Side-chain replacements in a nanobody against an SCP2 domain

The target was the SCP2 sterol-binding domain-containing protein from Marivivens.

Target sequence: MTFEDNVAIIRKGTERASLSDTLKFDCGDDGCIVLGPEGVATADAPADCTIRISTDNLSKLLHGKLNPMTGVMMGKLKVSGNPAVAMKLGQLISQSL

Starting nanobody, numbered sequentially along the chain: EVQLVESGGGLVQPGGSLRLSCAASDYKGRIEILGWYRQAPGKGREFVAAIDRSREPDYADSVKGRFTISRDNSKNTVYLQMNSLRAEDTAVYYCAAATKSRPFIKYWGQGTQVTVSS

Structure prediction before any mutation:
């Protein structure tokens, strides 16, 4: 799965959501995905919560092949900012897939 | 607040073995993930191994085949069996935990020193 494939999954997963907070997936050199009230963007912008994660691990997360708790414990993802934002938006994305 | 107490560190010769233990207490809710990190002098903390409640383990590549993580869910205790120890395994080993109620927060123990030297 590519960075662009992950963007498409997130856009589909949030297209009908009413968002008041911002969540960023920081995929390093591949780029950033920011979702919030203005929709989904691929620019590196400030967000209420940031998840540092590789493109491959983000794909696994979105397809239910990476347990977020195991991922945090293994260092495959790092959550900074307000973690409640990640839980709320992650549930919305997961429910749409 | 989760309290984690490590034990079993010490001095061992290269090729030797040690078994670390970590007991969890003073937690609210269920401990879902238990694991180990290590920190060598002048370096950041490095993931070593983790194990979930179903006893599914995960290892850093540097320790696969030499280290075995296990847990006793009735005692909320995690173990790290370290075999074929090398000088590069010298570090402070930290127990880590994540709970169901705060799944993105890692709780840390105080650490136990492991020294591999002739």
């Amino acid at each position: 799965m590519t960075f662009e494939d992950n963007v498409a999954i997130i856009r589909k997963g949030t297209e009908r959501a009413s968002l008041s907070d911002t969540l960023k997936f920081d995929c390093g050199d591949d780029g950033c995905i920011v979702l919030g009230p203005e929709g989904v963007a691929t620019a590196d912008a400030p967000a209420d919560c940031t998840i540092r994660i590789s493109t491959d691990n983000l794909s696994k997360l979105l397809h239910g092949k990476l347990n977020p708790m195991t991922g945090v414990m293994m260092g495959k993802l790092k959550v900074s900012g307000n973690p409640a934002v990640a839980m709320k938006l992650g549930q919305l994305i997961s429910q749409s897939l | 607040e989760v309290q984690l107490v490590e034990s079993g560190g010490g001095l061992v010769q290269p090729g030797g073995s040690l078994r670390l233990s970590c007991a969890a207490s003073d937690y609210k809710g269920r401990i879902e993930i238990l694991g180990w990190y290590r920190q060598a002098p002048g370096k950041g903390r490095e993931f070593v191994a983790a194990i979930d409640r179903s006893r599914e383990p995960d290892y850093a590549d540097s320790v696969k085949g030499r280290f075995t993580i296990s847990r006793d869910n009735s005692k909320n205790t995690v173990y790290l069996q370290m075999n074929s120890l090398r000088a590069e395994d010298t570090a402070v080993y930290y127990c880590a935990a994540a709970t169901k109620s705060r799944p993105f927060i890692k709780y840390w123990g105080q650490g136990t020193q492991v020294t591999v030297s002739s």

However plausible they seem, all structures and binding effects described here were computed, not measured.

Mutant 1. Asp58His changed a residue in the binder's CDR2 that lay against Met74 in a target helix. With this replacement in place, the binder was predicted to bind far better than the starting design. The histidine kept that contact and also reached target Thr70. A carboxylate is costly to bury beside a methionine, so a largely neutral but still polar side chain probably suited the site better. His58 was carried forward.

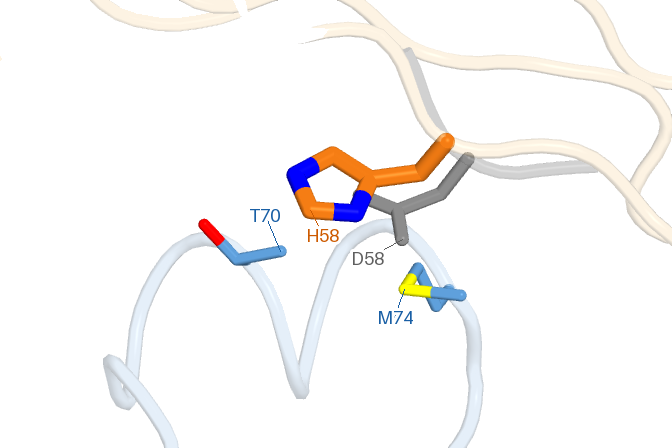
Asp58His beside target Thr70 and Met74, with the old side chain in gray, the new one in orange and target residues in blue. Dashes in these pictures mark polar contacts in a single prediction; a bond that most other predictions lack is treated as absent in the text.

Mutant 2. Glu32Gln altered a CDR1 residue touching target Met69, while Phe104Asn replaced a CDR3 ring resting on target Val72, Val79, Pro83, Ala86 and Met87. In terms of predicted binding, the pair made the binder far inferior to the best design so far. No reliable complex emerged. A small polar amide is a poor match for such a hydrophobic patch, which made Asn104 the likelier cause, although neither replacement was tested alone.

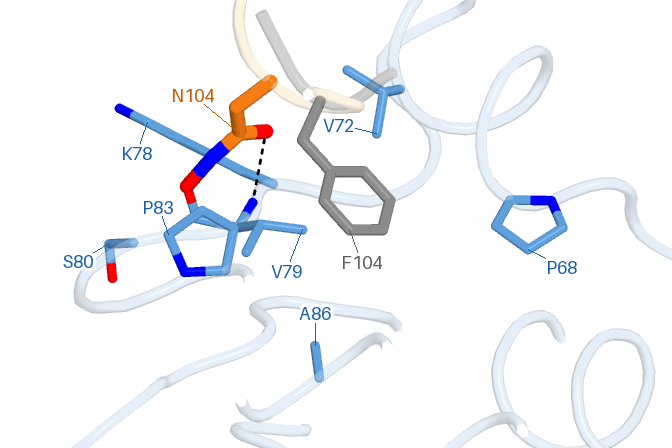
Phe104Asn with nearby target residues, including Val72, Val79, Pro83 and Ala86.

Mutant 3. Lys106Gly removed a CDR3 side chain at a position that hydrogen-bonded to the backbone of target Val72 and leaned on target Met73. This binder was expected to bind far less avidly than the best design so far, and it could not be placed on the target with confidence. Lysine offers both a hydrocarbon stem for packing and an amino group for hydrogen bonding. Glycine has neither, and it may also have loosened the loop.

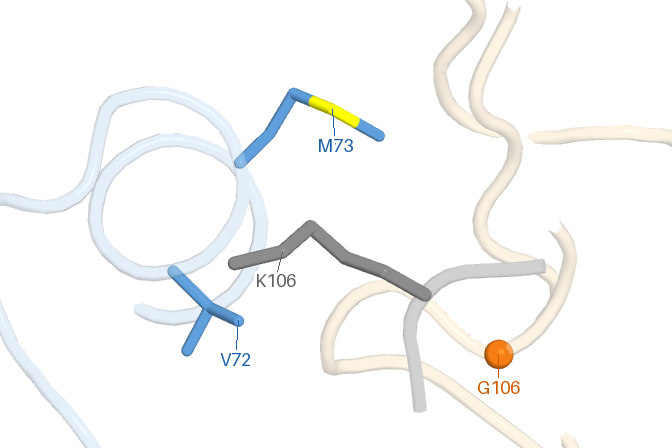
Lys106Gly, overlaid on the earlier design's pose, with target Val72 and Met73.

Mutant 4. Ala98Leu and Lys100Arg both fell in CDR3, where the alanine only grazed target Met69 and Met73 and the lysine made no lasting contact. Their predicted effect on binding was favorable. Leu98 settled against target Met69, Val72 and Met73, while Arg100 likewise had no stable partner. The leucine probably filled spare room along this hydrophobic helix, though its contribution was not isolated. Both replacements joined His58 in the best design so far.

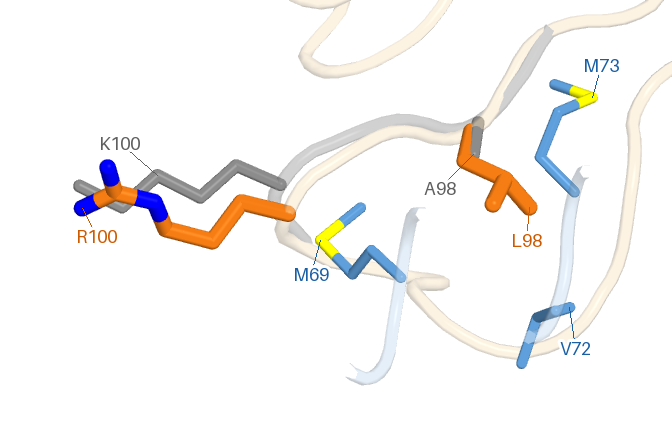
Ala98Leu and Lys100Arg, with target Met69, Val72 and Met73.

Mutant 5. Leu98Phe and Phe104Leu swapped the CDR3 leucine contacting target Met69, Val72 and Met73 with the phenylalanine covering target Val72, Val79, Pro83 and Met87. With the swap in place, modelled binding was far worse than for the best design so far, and the binding geometry became uncertain. Both positions stayed hydrophobic, so shape was presumably at issue: the ring could have crowded position 98, the leucine could have underfilled position 104, or both.

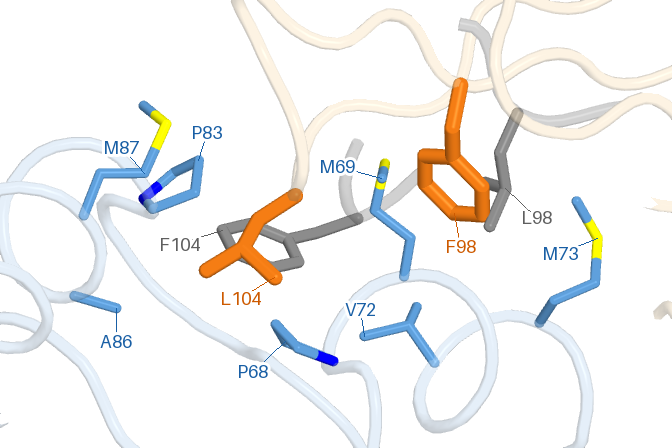
Leu98Phe and Phe104Leu, with target residues including Met69, Val72, Met73, Pro83 and Met87.

Mutant 6. Leu98Tyr changed only the CDR3 leucine nestled against target Met69, Val72 and Met73. In computed binding, it left the binder far inferior to the best design so far. The model found no convincing arrangement of the two proteins. As a lone replacement, this was direct evidence that the site disfavored tyrosine, probably because a broad, rigid ring with a polar tip did not fit where leucine had.

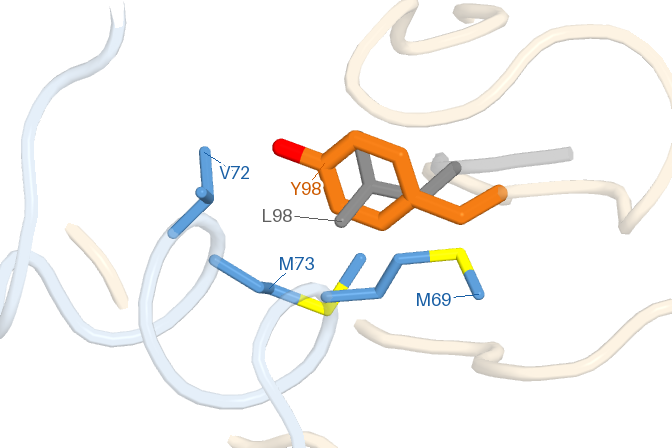
Leu98Tyr with target Met69, Val72 and Met73.

Mutant 7. Leu98Val shortened the binder side chain facing target Met69, Val72 and Met73, and Lys106Tyr replaced the residue that bonded to the target's Val72 backbone and touched Met73. The resulting binder was predicted to bind far less avidly than the best design so far. It had no dependable pose. Valine has less reach than leucine and tyrosine lacks lysine's flexibility, so either could have weakened the hold on the helix.

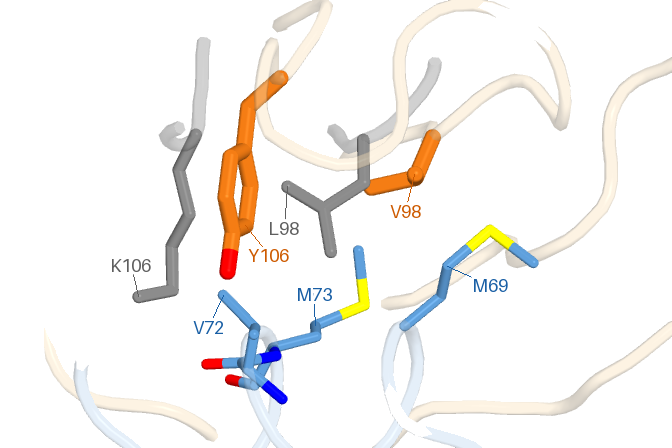
Leu98Val and Lys106Tyr, with target Met69, Val72 and Met73.

Mutant 8. Thr99Ile changed a CDR3 residue that just brushed target Met69, and Lys106Ser shortened the partner of target Val72 and Met73. The predicted effect on binding was detrimental relative to the best design so far. Ile99 stayed marginal, and Ser106 kept neither the hydrogen bond nor the packing. Elsewhere, binder Phe104 picked up target Ala86 and binder Ile33 lost target Thr70. Serine was probably too short to do the lysine's work.

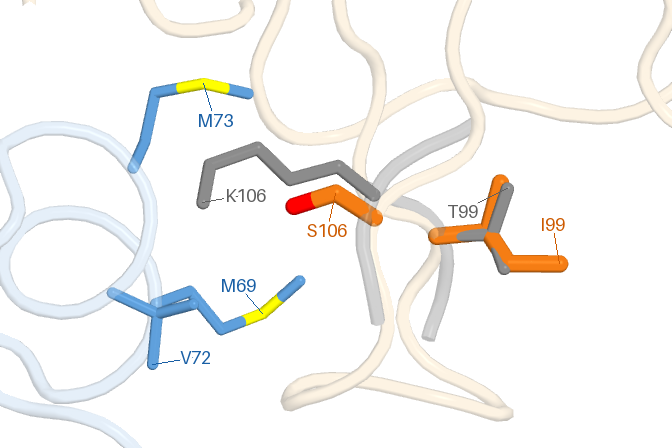
Thr99Ile and Lys106Ser, with target Met69, Val72 and Met73.

Mutant 9. Glu32Gln neutralized the CDR1 residue beside target Met69, and Leu98Gly removed the side chain lying on target Met69, Val72 and Met73. With both in place, the binder was predicted to bind worse than the best design so far. Gln32 preserved its contact and binder Phe104 gained target Ala86, but Gly98 only skimmed the two methionines. Lost packing at position 98 was the likely cost. Since Gln32 allowed a defined complex here, suspicion for mutant 2 fell further on Asn104.

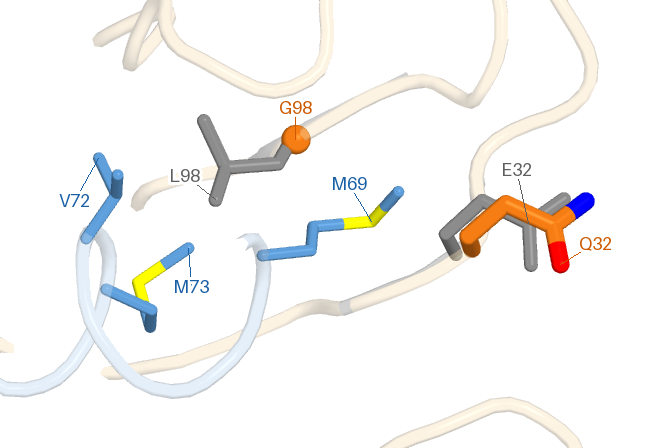
Glu32Gln and Leu98Gly, with target Met69, Val72 and Met73.

Mutant 10. Ala50Gly trimmed a CDR2 residue in faint contact with target Met73, and Leu98Phe enlarged the CDR3 residue against target Met69, Val72 and Met73. In terms of expected binding, this mutant was far inferior to the best design so far. Its position on the target was unresolved. The glycine may have contributed, but the result agreed with mutants 5 and 6 in suggesting that an aromatic ring was too bulky at position 98.

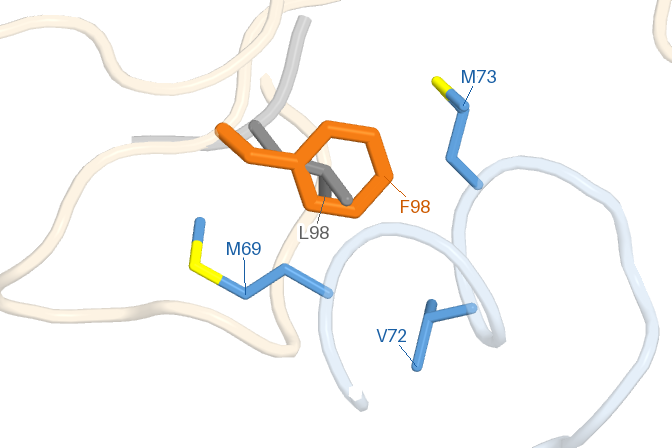
Leu98Phe with target Met69, Val72 and Met73.

Mutant 11. His58Asn replaced the CDR2 ring touching target Thr70 and Met74. This binder was predicted to bind about as avidly as the best design so far. Asn58 held only Met74, while framework Tyr37 gained a hydrogen bond to the backbone of target Gly75 and binder Ala50 closed onto target Met73. Asparagine resembles the original aspartate without its charge, so the gain in mutant 1 probably owed more to removing that charge than to reaching Thr70. His58 was retained.

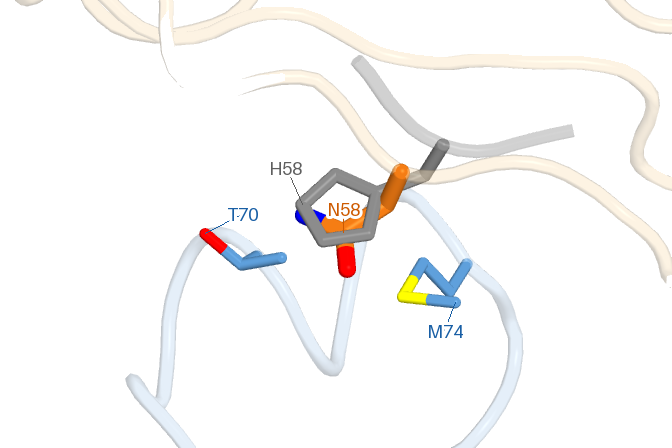
His58Asn with target Thr70 and Met74.

Mutant 12. Ile33Phe enlarged a CDR1 residue contacting target Met69, Thr70 and Met73, and Phe104Pro replaced the ring on target Val72, Val79, Pro83 and Met87. The computed effect on binding was unfavorable against the best design so far. Phe33 kept the same partners, but Pro104 touched only target Met69, and binder Pro103 shifted from Met69 to target Pro83. Binder Ala96 lost target Met73, while the Tyr37 and Ala50 contacts of mutant 11 reappeared. Proline probably reshaped CDR3 and left the ring's patch poorly covered.

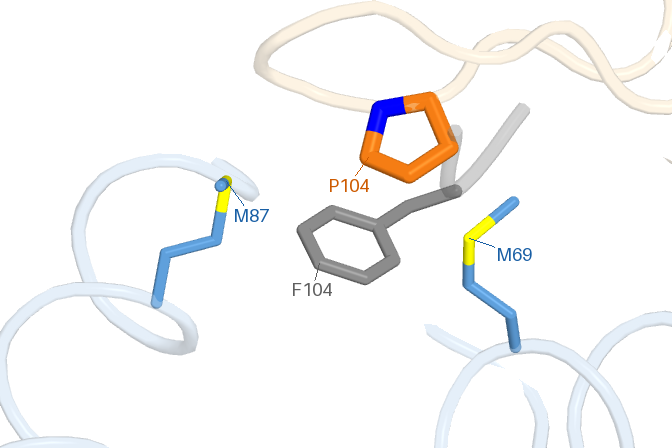
Phe104Pro, with the old binder overlaid on the new pose, near target Met69 and Met87.

Mutant 13. Leu34Ser changed a CDR1 residue at the fringe of target Met73, and Phe104Tyr added a hydroxyl to the ring on target Val72, Val79, Pro83 and Met87. With these in place, predicted binding was about the same as for the best design so far. Ser34 remained peripheral, Tyr104 kept the ring's partners except Val72, and binder Tyr37 bonded to the target's Gly75 backbone. Keeping an aromatic ring apparently preserved the important packing. Neither replacement was adopted.

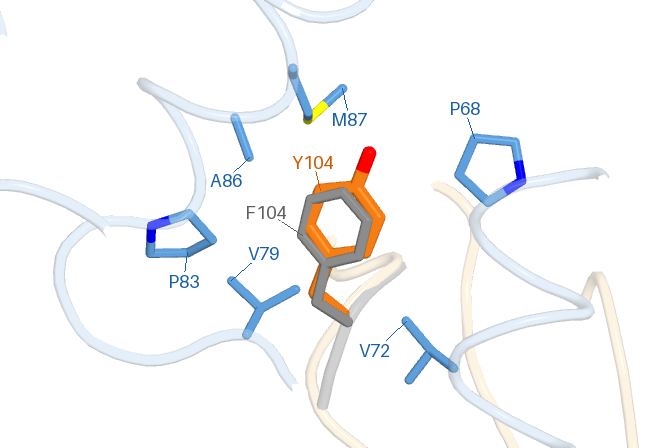
Phe104Tyr with target residues including Val72, Val79, Pro83 and Met87.

Mutant 14. Ile33Val shortened the CDR1 side chain against target Met69, Thr70 and Met73, and Leu34Phe enlarged its neighbor, which scarcely reached Met73. In terms of predicted binding, the pair made the binder superior to the best design so far. Both positions kept much the same contacts, while binder Ala50 came to rest on target Met73 and binder Phe104 lost target Val72. These shifts did not clearly explain the gain, though CDR1 may have been subtly reseated. Both replacements were carried forward.

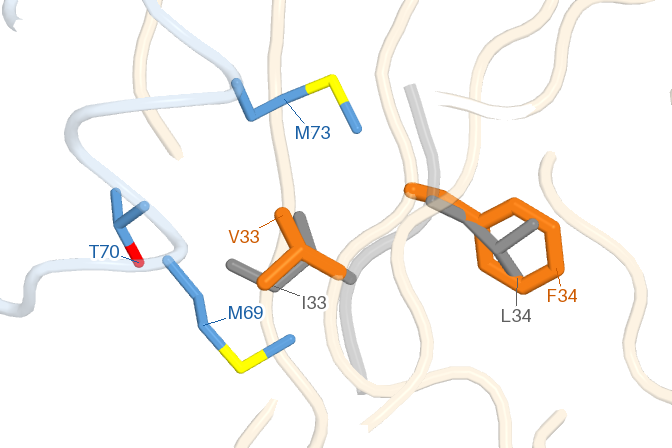
Ile33Val and Leu34Phe, with target Met69, Thr70 and Met73.

Mutant 15. Pro103Met and Phe104Ile changed adjacent CDR3 residues, the first touching target Met69 and the second target Val79, Pro83, Ala86 and Met87. This binder was expected to bind less avidly than the best design so far. Met103 moved to target Pro68 and Val79, and Ile104 only grazed target Val72 and Val79. Binder Ile105 took up target Val72 and Met73, while Lys106 lost its hydrogen bond and packing there. Without the rigid proline and the ring, the loop apparently rearranged into a poorer fit.

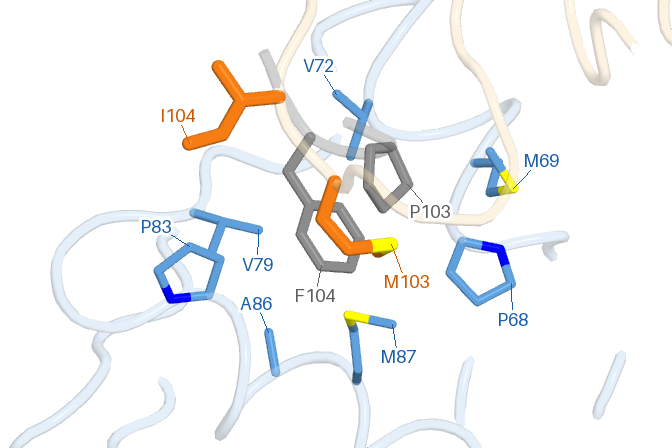
Pro103Met and Phe104Ile, with target residues including Pro68, Met69, Val72, Val79 and Pro83.

Mutant 16. Phe34Ile replaced the CDR1 ring at the edge of target Met73, and His58Leu replaced the CDR2 residue on target Thr70 and Met74. The predicted effect on binding was strongly detrimental compared with the best design so far. Yet both positions kept their contacts, and binder Tyr37 gained the bond to the target's Gly75 backbone, so the contacts did not account for the drop. Position 58 may have needed some polarity, or isoleucine may have disturbed CDR1.

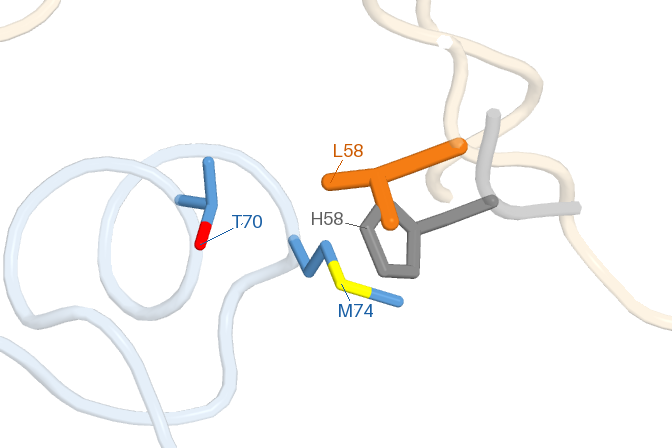
His58Leu with target Thr70 and Met74.

Mutant 17. His58Met changed the binder's contact with target Thr70 and Met74, and Lys106Trp replaced the residue that bonded to the target's Val72 backbone and lay along Met73. With the two in place, the binder was predicted to bind far worse than the best design so far. No trustworthy complex was obtained. Bulky tryptophan probably could not reproduce the lysine's interactions, although a nonpolar residue at position 58 may also have been costly.

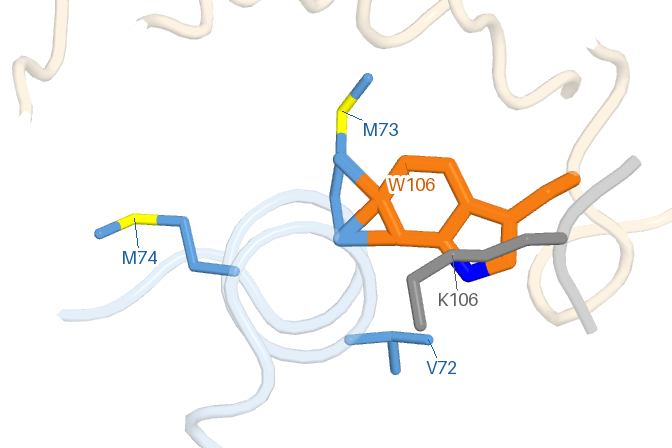
Lys106Trp with target Val72, Met73 and Met74.

Mutant 18. Gly35Phe added a ring at a CDR1 position that hardly met target Met73, and Phe104Leu removed the ring on target Val79, Pro83, Ala86 and Met87. In modelled binding, this mutant was far inferior to the best design so far, and its docking was uncertain. Phe35 may have crowded the space around Met73, and Leu104, also present in mutant 5, may have covered its patch poorly. The two effects could not be separated.

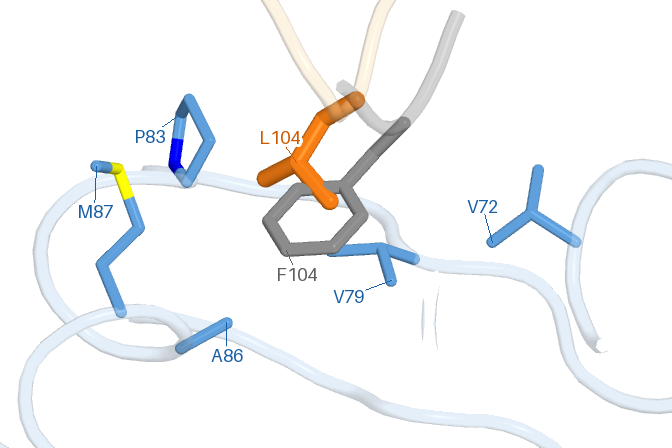
Phe104Leu, overlaid on the earlier design's pose, with target Val72, Val79, Pro83, Ala86 and Met87.

The best design overall was mutant 14, which differed from the start by Ile33Val, Leu34Phe, Asp58His, Ala98Leu and Lys100Arg. It had a confidently modelled interface and was predicted to bind far better than the starting nanobody.

Final sequence: EVQLVESGGGLVQPGGSLRLSCAASDYKGRIEVFGWYRQAPGKGREFVAAIDRSREPHYADSVKGRFTISRDNSKNTVYLQMNSLRAEDTAVYYCAALTRSRPFIKYWGQGTQVTVSS

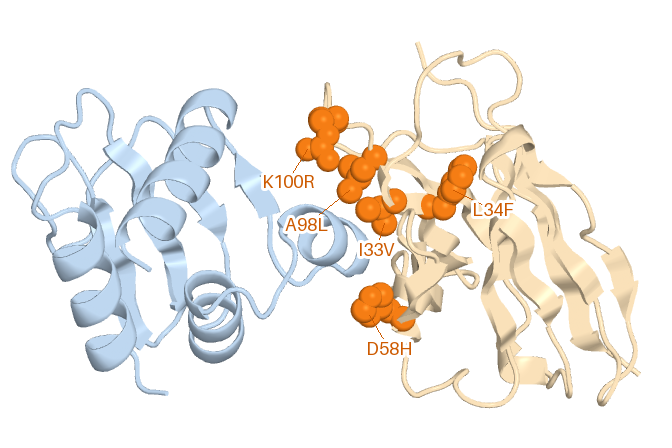
The final complex, with the target in pale blue, the binder in pale orange and the side chains that differ from the start as orange spheres.

The predictions favored a binder that closely enclosed the target's methionine-rich helix. Target Met73 was central, surrounded by binder Val33, Tyr37, Phe47, Ala50, Ala96, Leu98 and Lys106. Target Met69 met binder Glu32, Val33, Leu98 and Pro103, while target Met74 met Phe47 and His58. Hydrogen bonds from binder Tyr37 to the Met73 backbone and from Lys106 to the Val72 backbone complemented this largely hydrophobic fit.

On the binder, the predictions favored leucine at position 98, an aromatic ring at 104 for the target's Val79, Pro83, Ala86 and Met87 patch, and lysine at 106. Position 58 did best with a neutral polar residue such as histidine or asparagine, and Val33 and Phe34 were favored as a pair. The choices to avoid were aspartate at 58, aromatic rings or glycine at 98, nonaromatic residues at 104, and any loss of Lys106, with nonpolar residues at 58 also suspect. Of these warnings, only those against Asp58, Tyr98 and Gly106 rested on single replacements, and the others were inferred from mutants with paired changes.